# Substitutions in an antibody Fv against Cro

The target is the DNA-binding transcriptional regulator Cro.

Target sequence: MKTQDAIDYFKTKAALAKAFTPPLTRGAITHWANDGHLPRGRAFELQLITKGKLKVDLSVYETEHPKTAA

Starting Fv, numbered sequentially along each chain: VH: EVQLVESGGGVVQPGRSLRLSCAASGFTFSSYYMHWVRQAPGKGLEWVAVINRDGSVTYYADSVKGRFTISRDNSKSTLYLQMNNLRAEDTAVYYCARDLRGPGYYDSDNPLTIGYWGQGTLVTVSS VL: QSVLTQPPSVSAAPGQKVTISCSGSSSNIGLFSVSWYQQLPGTAPKLLIYDNNKRPSGIPDRFSGSKSGTSATLGITGLQTGDEADYYCGTIDVSLNSPVFGGGTKLTVL

Computed backbone of the complex, before any changes:
């Protein structure tokens, strides 16, 4: 999930942060904006919250191989 | 010690309703996503529903959407499943389940993982 | 019919090693960590492995897990008759927007 797509859905960074329980900080959203995408767990959480209107984007993560035996 | 104790199972006719309860103890109930998982006799595990920490977000398997409602009362450390319009294919042992980590998945790339299971309560739907 | 495919059964003699496979896709195992559950006859499932290869406290190190691409493997060494159980893999599937389990594997210790 691209960070900008999540921000666009909720209209503001503040509204995006408040979509989570407990609400996230603006610093967390800024970190994701710098990365260009949400962490996989947060992307899935947002997919649940929005009932699938925002989706985990497989292409965003396809260059990141899953860590094994980590 | 984490404990999850389901109750409210029984034998009901098709089309009837039943409400399951799950009493939780040994952890801060309000900090965890909770699940219902069912297992038909002689069959595998089927995830049914999830609820977030404050109950504001719920999600359901397609097989139960519109008929089942997951809810929680954090003041009583209790999870519920309201099952309406029951069908023969809903016959199963129903497990209350807790997510492994709380608030674990919001800081990691590892999403929901079921960590703890109750003993289950049997629901039989037959004429 | 699960999106995660496991063999219906496996068997081995006491003291031997067995592996149980879990085959998924890019929408589940390819994205998210795998857990494994042991269900002894007549009991509730118990978490055996989480985060692909980690053991909860109290699970002996003869149980191991791994993941490669879109598949995961549970390994059990030094088999004991008490290991006879059903074993399920689990993960998240983004298309179903939910946790999912494999169909289960019955382990018989002969």
């Amino acid at each position: 999930m691209k960070t900008q797509d999540a921000i666009d859905y909720f209209k503001t960074k503040a509204a995006l942060a408040k979509a989570f329980t407990p609400p996230l900080t603006r610093g967390a959203i800024t970190h994701w904006a710098n990365d260009g995408h949400l962490p996989r767990g947060r992307a899935f959480e947002l997919q649940l919250i929005t009932k699938g209107k925002l989706k985990v984007d497989l292409s965003v993560y396809e260059t990141e191989h899953p860590k094994t035996a980590a | 010690e984490v404990q999850l104790v389901e109750s409210g199972g029984g034998v009901v006719q098709p089309g009837r309703s039943l409400r399951l309860s799950c009493a939780a103890s040994g952890f801060t109930f309000s900090s965890y996503y909770m699940h219902w998982v069912r297992q038909a006799p002689g069959k595998g595990l089927e995830w049914v529903a999830v609820i977030n920490r404050d109950g504001s977000v719920t999600y359901y398997a397609d097989s139960v959407k519109g008929r089942f409602t997951i809810s929680r009362d954090n003041s009583k450390s209790t999870l519920y499943l309201q099952m309406n319009n029951l069908r023969a294919e809903d016959t199963a042992v129903y497990y209350c389940a807790r997510d492994l980590r709380g608030p674990g998945y919001y800081d990691s790339d590892n999403p929901l993982t079921i960590g703890y299971w109750g003993q289950g309560t049997l629901v039989t739907v037959s004429s | 019919q699960s999106v995660l495919t496991q063999p219906p059964s496996v068997s081995a003699a006491p003291g031997q090693k067995v592996t149980i496979s879990c085959s998924g896709s890019s929408s589940n195992i390819g994205l998210f960590s795998v857990s494994w559950y042991q269900q002894l006859p007549g009991t509730a499932p118990k978490l055996l492995i989480y985060d692909n290869n980690k053991r909860p406290s109290g699970i002996p190190d003869r149980f191991s897990g791994s993941k490669s691409g879109t598949s995961a493997t549970l390994g059990i060494t030094g088999l004991q008759t008490g290991d006879e159980a059903d074993y399920y893999c689990g993960t998240i599937d983004v298309s179903l927007n939910s946790p999912v389990f494999g169909g289960g594997t019955k382990l018989t210790v002969l």

All structures and binding outcomes here are computed predictions, with no measurements behind them.

Trial 1. The light L31V variant's predicted binding parallels that of the reference, which is the best design so far and at this point the starting Fv. In CDR-L1, the leucine hydrogen-bonds through its backbone to target R40 and rests against target L58 and Y61. The shorter valine keeps the hydrogen bond and the L58 contact, and gives up Y61 at no apparent cost. The reference keeps leucine.

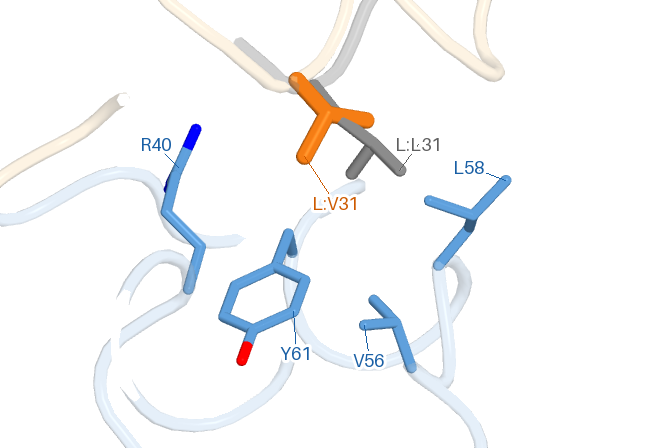
Light L31V, with the old side chain in gray, the new one in orange and target R40, V56, L58 and Y61 in blue. In every panel, a dashed line is a polar contact in that particular model; a bond that most other predictions lack is treated as absent in the text.

Trial 2. With heavy D54N, modelled affinity seems about the same as that of the reference. Aspartate and asparagine at this CDR-H2 position both lie against target T21. They are alike in size and shape, which suggests that the contact does not need a negative charge. The substitution is not carried forward.

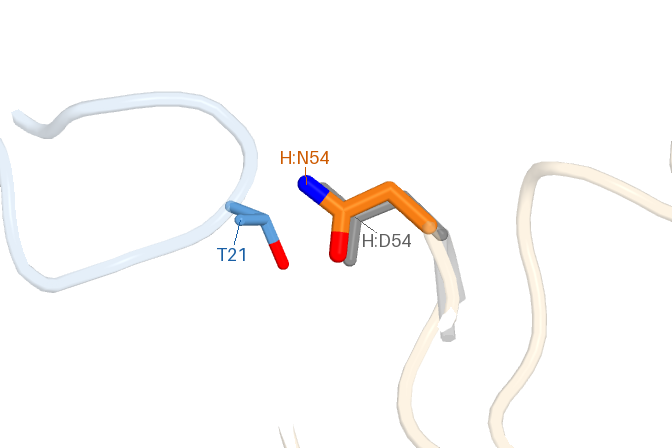
Heavy D54N beside target T21.

Trial 3. The variant with heavy Y33R and heavy Y105R shows essentially unchanged predicted binding. In CDR-H1, the hydrogen bond from Y33 to target E45 becomes a salt bridge from arginine, while position 105 in CDR-H3 makes no lasting contact as either residue. Heavy D54 also loses touch with target T21. The new charge pair brings no net gain in this combination, and neither substitution is kept.

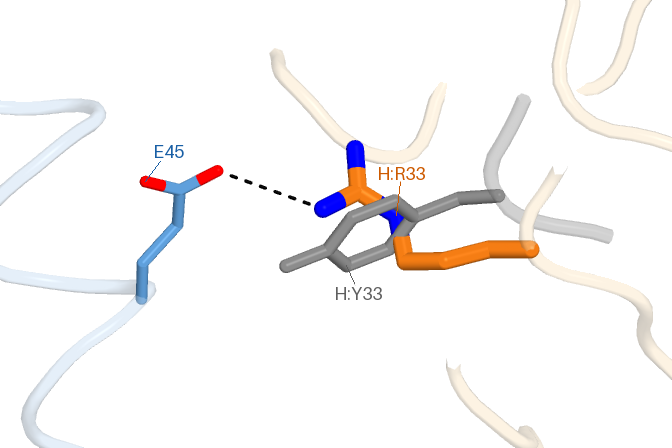
Heavy Y33R beside target E45.

Trial 4. For heavy P111D with light N53I, the computed change in binding is negligible. Heavy P111 in CDR-H3 only grazes target G41 and F44, and the aspartate makes similarly faint contact with target R40, G41 and K67. Light N53 in CDR-L2 brushes target A69 and A70, whereas isoleucine finds no stable partner. Heavy Y33 gains packing against target E45, but the reference stays as it is.

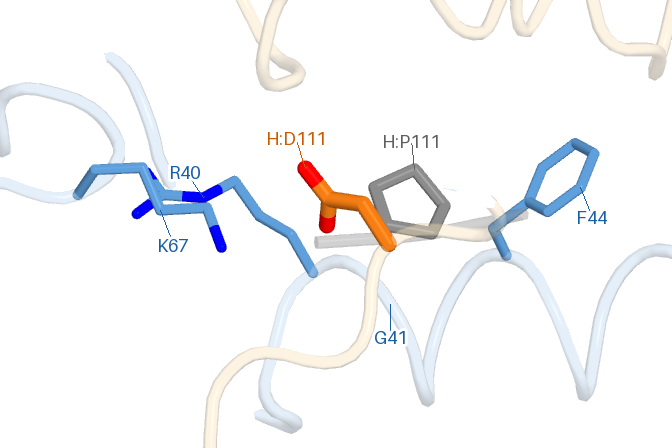
Heavy P111D with target R40, G41, F44 and K67.

Trial 5. In this binder, heavy Y59E with light F32Q does not appreciably alter predicted binding. Glutamate in CDR-H2 still leans on target L48, as the tyrosine does. In CDR-L1, the phenylalanine ring lies against target R40, while glutamine only skims target R40 and V56. Elsewhere, heavy Y33 gains packing with target E45 and light L31 with target V56, and light N97 loses its packing with target Q47. These changes may offset one another, and the pair is dropped.

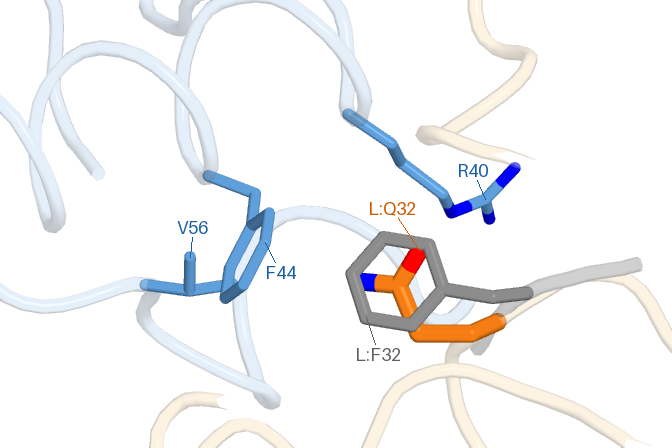
Light F32Q with target R40, F44 and V56.

Trial 6. If tested, light N53H is expected to come out level with the reference. The asparagine's glancing contact with target A69 and A70, at the very end of that chain, disappears with histidine. Together with the isoleucine of trial 4, this suggests that the position contributes little. Asparagine stays.

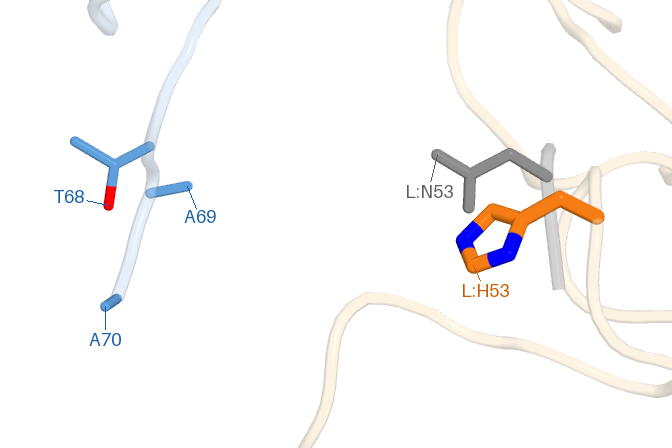
Light N53H with target T68, A69 and A70.

Trial 7. The heavy T58N variant's computed binding roughly matches that of the reference. T58 in CDR-H2 uses its backbone to hydrogen-bond to target K51, while asparagine leaves only a marginal contact there. That bond appears to be a minor contributor, and the substitution is not adopted.

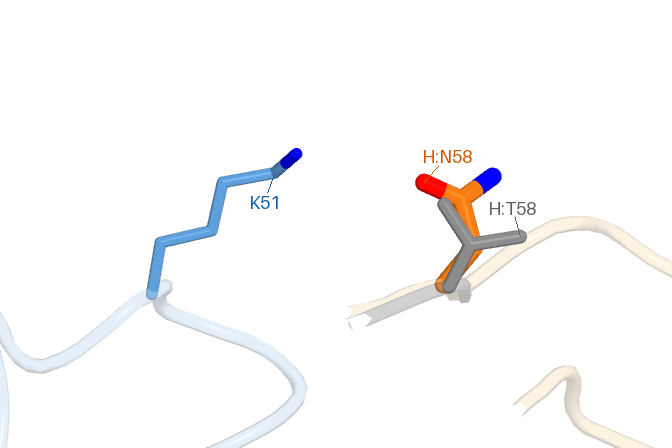
Heavy T58N beside target K51.

Trial 8. With heavy R53H, predicted affinity is far higher than that of the reference. The CDR-H2 arginine hydrogen-bonds to the backbone of target T21. Histidine hydrogen-bonds to T21 and also nestles against it and P23 in the same target loop. The pose shifts, so that heavy Y33 presses against target T21 and E45, and heavy V50 reaches target L48. Meanwhile heavy D54 leaves target T21 and heavy Y106 leaves target R42. A compact ring plausibly fits this proline-containing loop better than a long, flexible cation, although the gain may be spread across the resettled interface. This variant becomes the reference.

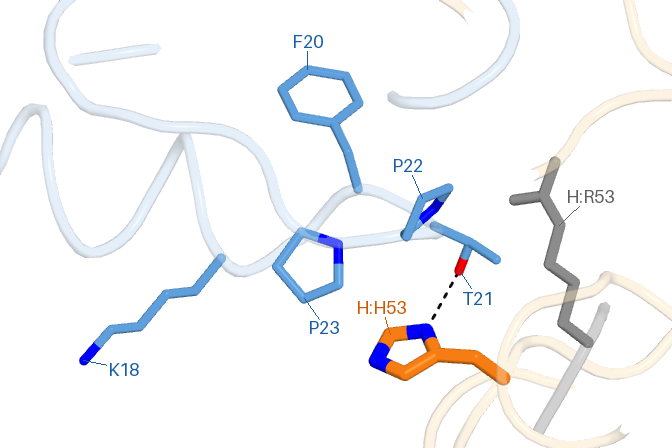
Heavy R53H with target K18, F20, T21, P22 and P23.

Trial 9. The heavy S108I variant shows about the same modelled binding as the new reference. Both residues form a main-chain hydrogen bond from CDR-H3 to the main chain of target G41, and isoleucine adds contact with target R42. Heavy P103 and D107 also reach target P22 and P39, respectively. Heavy R101 loses its salt bridge with target E45 but is relieved of a close approach to the like-charged target R42. The trade seems even, and serine stays.

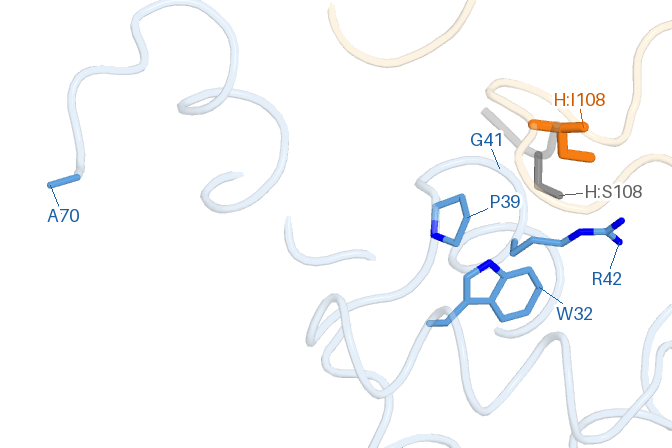
Heavy S108I with target W32, P39, G41 and R42.

Trial 10. For heavy Y106E, the predicted change in binding is close to none. In the current pose, this CDR-H3 tyrosine has no consistent contact with the target. Glutamate touches target L24 and hydrogen-bonds through its backbone to target R42, without forming a salt bridge. The contacts do not explain why these additions bring no benefit, and the substitution is dropped.

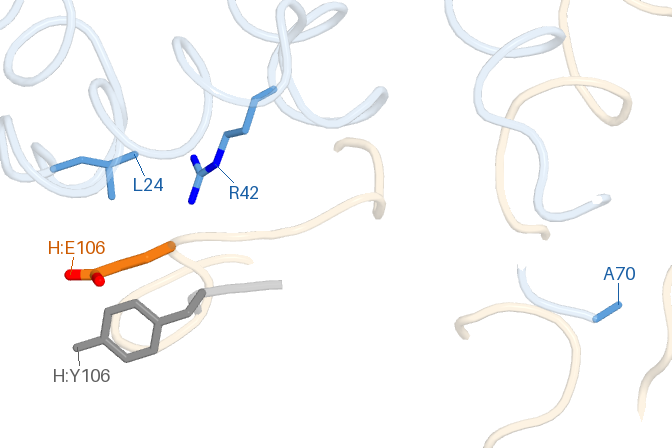
Heavy Y106E with target L24, R42 and A70.

Trial 11. In this binder, heavy Y33S with light S98W greatly reduces predicted binding. In the reference, heavy Y33 sits against target T21 and E45 and hydrogen-bonds to E45, while light S98 in CDR-L3 just brushes target F44. The variant cannot be placed reliably on the target, so its contacts are unknown. Serine may be too short to stand in for the tyrosine, or tryptophan may crowd the area near F44, but the trial cannot separate these possibilities. Both substitutions are discarded.

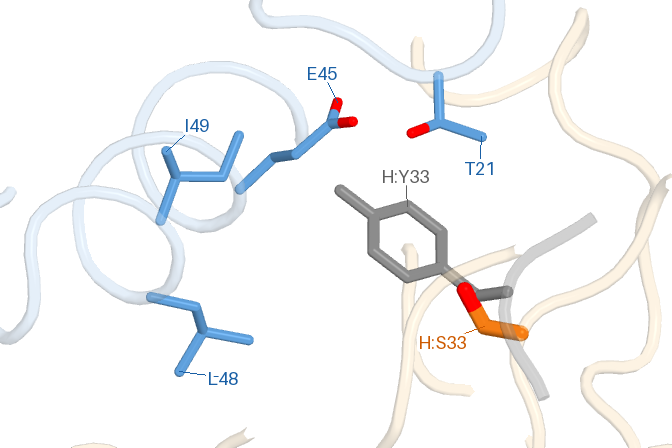
Heavy Y33S with target T21, E45, L48 and I49.

Trial 12. If tested, light L31Y is expected to come out ahead of the reference. Here the leucine has its backbone hydrogen bond to target R40 and its contact with target L58, but no longer reaches target Y61. Tyrosine keeps both interactions and extends to Y61. Since valine loses Y61 without penalty in trial 1, the benefit may come from how a broad aromatic ring covers this patch in the shifted pose, more than from merely touching it. The variant, carrying heavy R53H and light L31Y, becomes the reference.

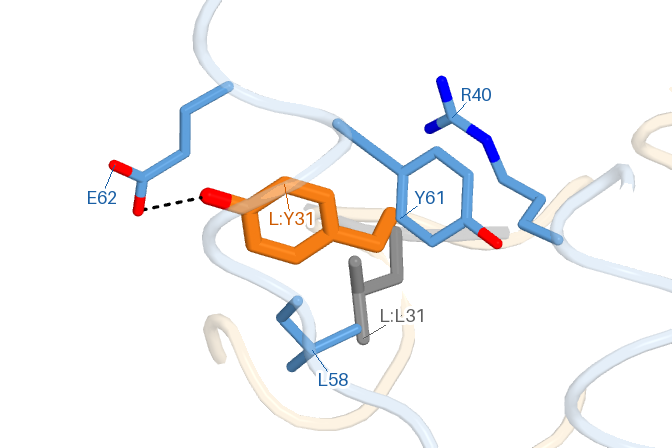
Light L31Y with target R40, L58, Y61 and E62.

Trial 13. The variant with heavy H53Y and light N97D falls far short of the reference in predicted binding. Tyrosine keeps the packing with target T21 and P23 and a backbone hydrogen bond to T21, and adds contact with target F20 and a hydrogen bond to the backbone of target K18. It lacks the histidine's side-chain hydrogen bond to T21. In CDR-L3, aspartate still hydrogen-bonds to target Q47 but no longer fits closely against it. Heavy P111 gains contact with target G41 and F44, while heavy V50 loses target L48, light Y31 loses target Y61, and heavy D109 loses its hydrogen bond to the backbone of target R40. The larger ring, the new charge near a hydrophobic surface, or both could be responsible. Neither is kept.

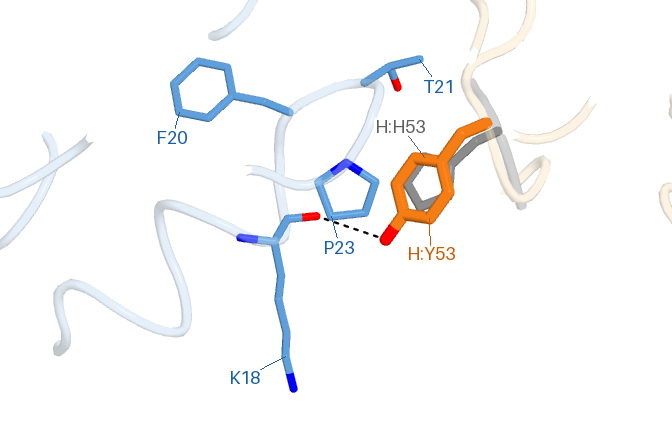
Heavy H53Y with target K18, F20, T21 and P23.

Trial 14. With heavy D109M and light N97T, modelled affinity is higher than that of the reference. Methionine in CDR-H3 still lies along target R40, though it cannot make the aspartate's hydrogen bond to that residue's backbone. Threonine preserves the asparagine's hydrogen bond and packing with target Q47 and also meets target F44 and L48. Elsewhere, heavy D107 loses a hydrogen bond to target W32, and light F32 loses contact with target F44. Threonine's hydroxyl and methyl groups plausibly suit this partly polar, partly hydrophobic helix face, but neither substitution is tried alone, so the credit belongs to the pair. Both enter the reference.

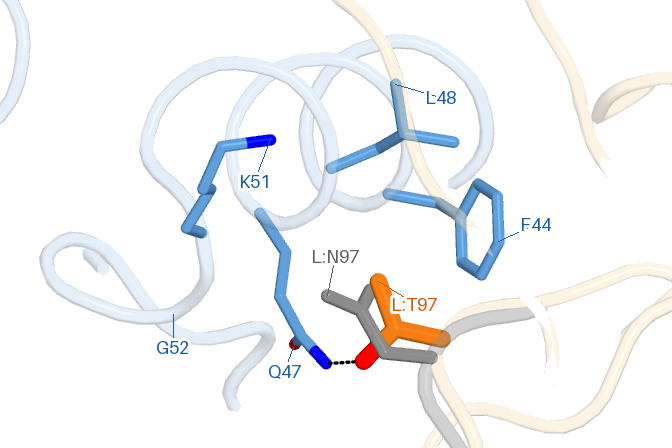
Light N97T with target F44, Q47, L48 and K51.

Trial 15. The heavy L112D variant shows reduced predicted binding. The CDR-H3 leucine sits against the ring of target F44, which aspartate hardly reaches. The likely cost is a lost hydrophobic contact, together with a charge placed beside a nonpolar surface. Leucine stays.

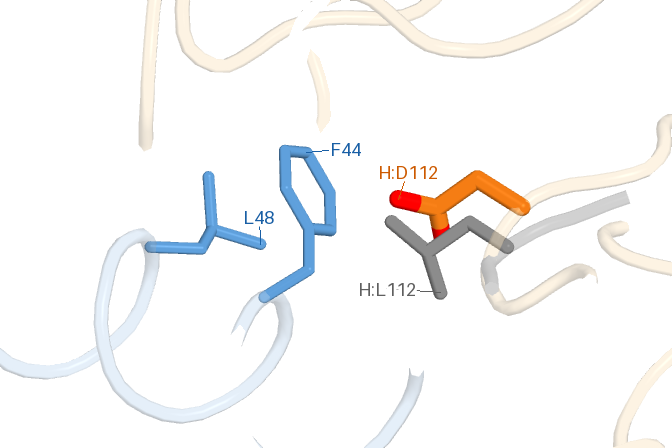
Heavy L112D with target F44 and L48.

Trial 16. For light D93I, the computed change in binding is a large decrease. The CDR-L3 aspartate only grazes target F44 and isoleucine has no persistent contact, so direct contacts do not explain the size of the drop. Elsewhere, heavy L112 moves from target F44 to L48, light F32 moves from target R40 to F44, and light Y31 loses target Y61. The aspartate may help hold the neighbouring loops in position, and the reference retains it.

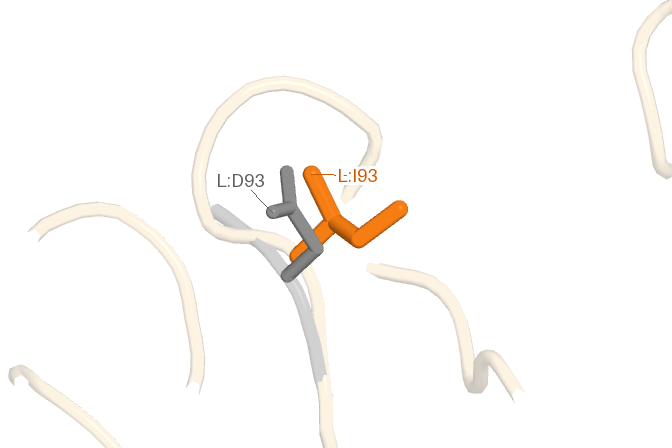
Light D93I, with the old binder laid onto the new pose and no target residue close enough to be drawn.

The best design is that of trial 14, which carries heavy R53H, heavy D109M, light L31Y and light N97T. It is predicted to bind far better than the starting Fv, and its interface is modelled with confidence.

Final Fv: VH: EVQLVESGGGVVQPGRSLRLSCAASGFTFSSYYMHWVRQAPGKGLEWVAVINHDGSVTYYADSVKGRFTISRDNSKSTLYLQMNNLRAEDTAVYYCARDLRGPGYYDSMNPLTIGYWGQGTLVTVSS VL: QSVLTQPPSVSAAPGQKVTISCSGSSSNIGYFSVSWYQQLPGTAPKLLIYDNNKRPSGIPDRFSGSKSGTSATLGITGLQTGDEADYYCGTIDVSLTSPVFGGGTKLTVL

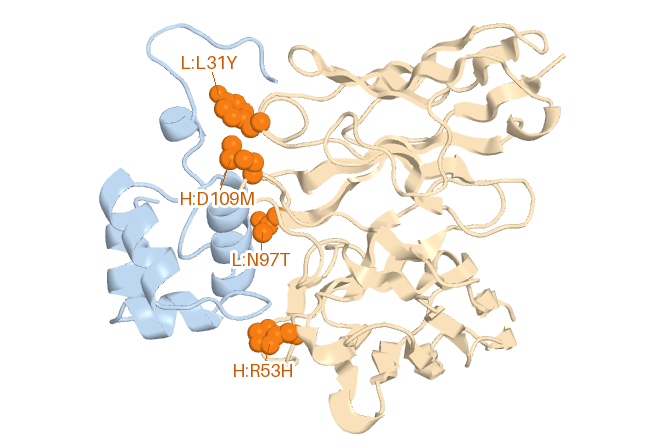
The final complex, with the target in pale blue, the binder in pale orange and the side chains that differ from the start as orange spheres.

Against Cro, the predictions favor hydrophobic cover for target F44 and L48. Heavy P111, heavy L112 and light I92 meet F44, and heavy V50 and Y59 meet L48. A small, neutral threonine at light 97 touches both while hydrogen-bonding to target Q47, and is favored in combination with methionine at heavy 109, which lies against target R40.

Around this patch, the predictions favor rings: histidine at heavy 53 against target T21 and P23, and tyrosine at light 31 across target L58, Y61 and E62. Heavy Y33 spans target T21 and E45, and heavy R101 forms a salt bridge with E45. Backbone hydrogen bonds from light 31, heavy 108 and light 94 reach target R40, G41 and Q47, respectively.

They disfavor aspartate at heavy 112 and isoleucine in place of light D93, even though D93 scarcely touches the target. Heavy Y33S with light S98W and heavy H53Y with light N97D are also best avoided, although the blame within each pair is unresolved. Extra contacts alone, as at heavy 106 and 108, are not enough to improve predicted binding.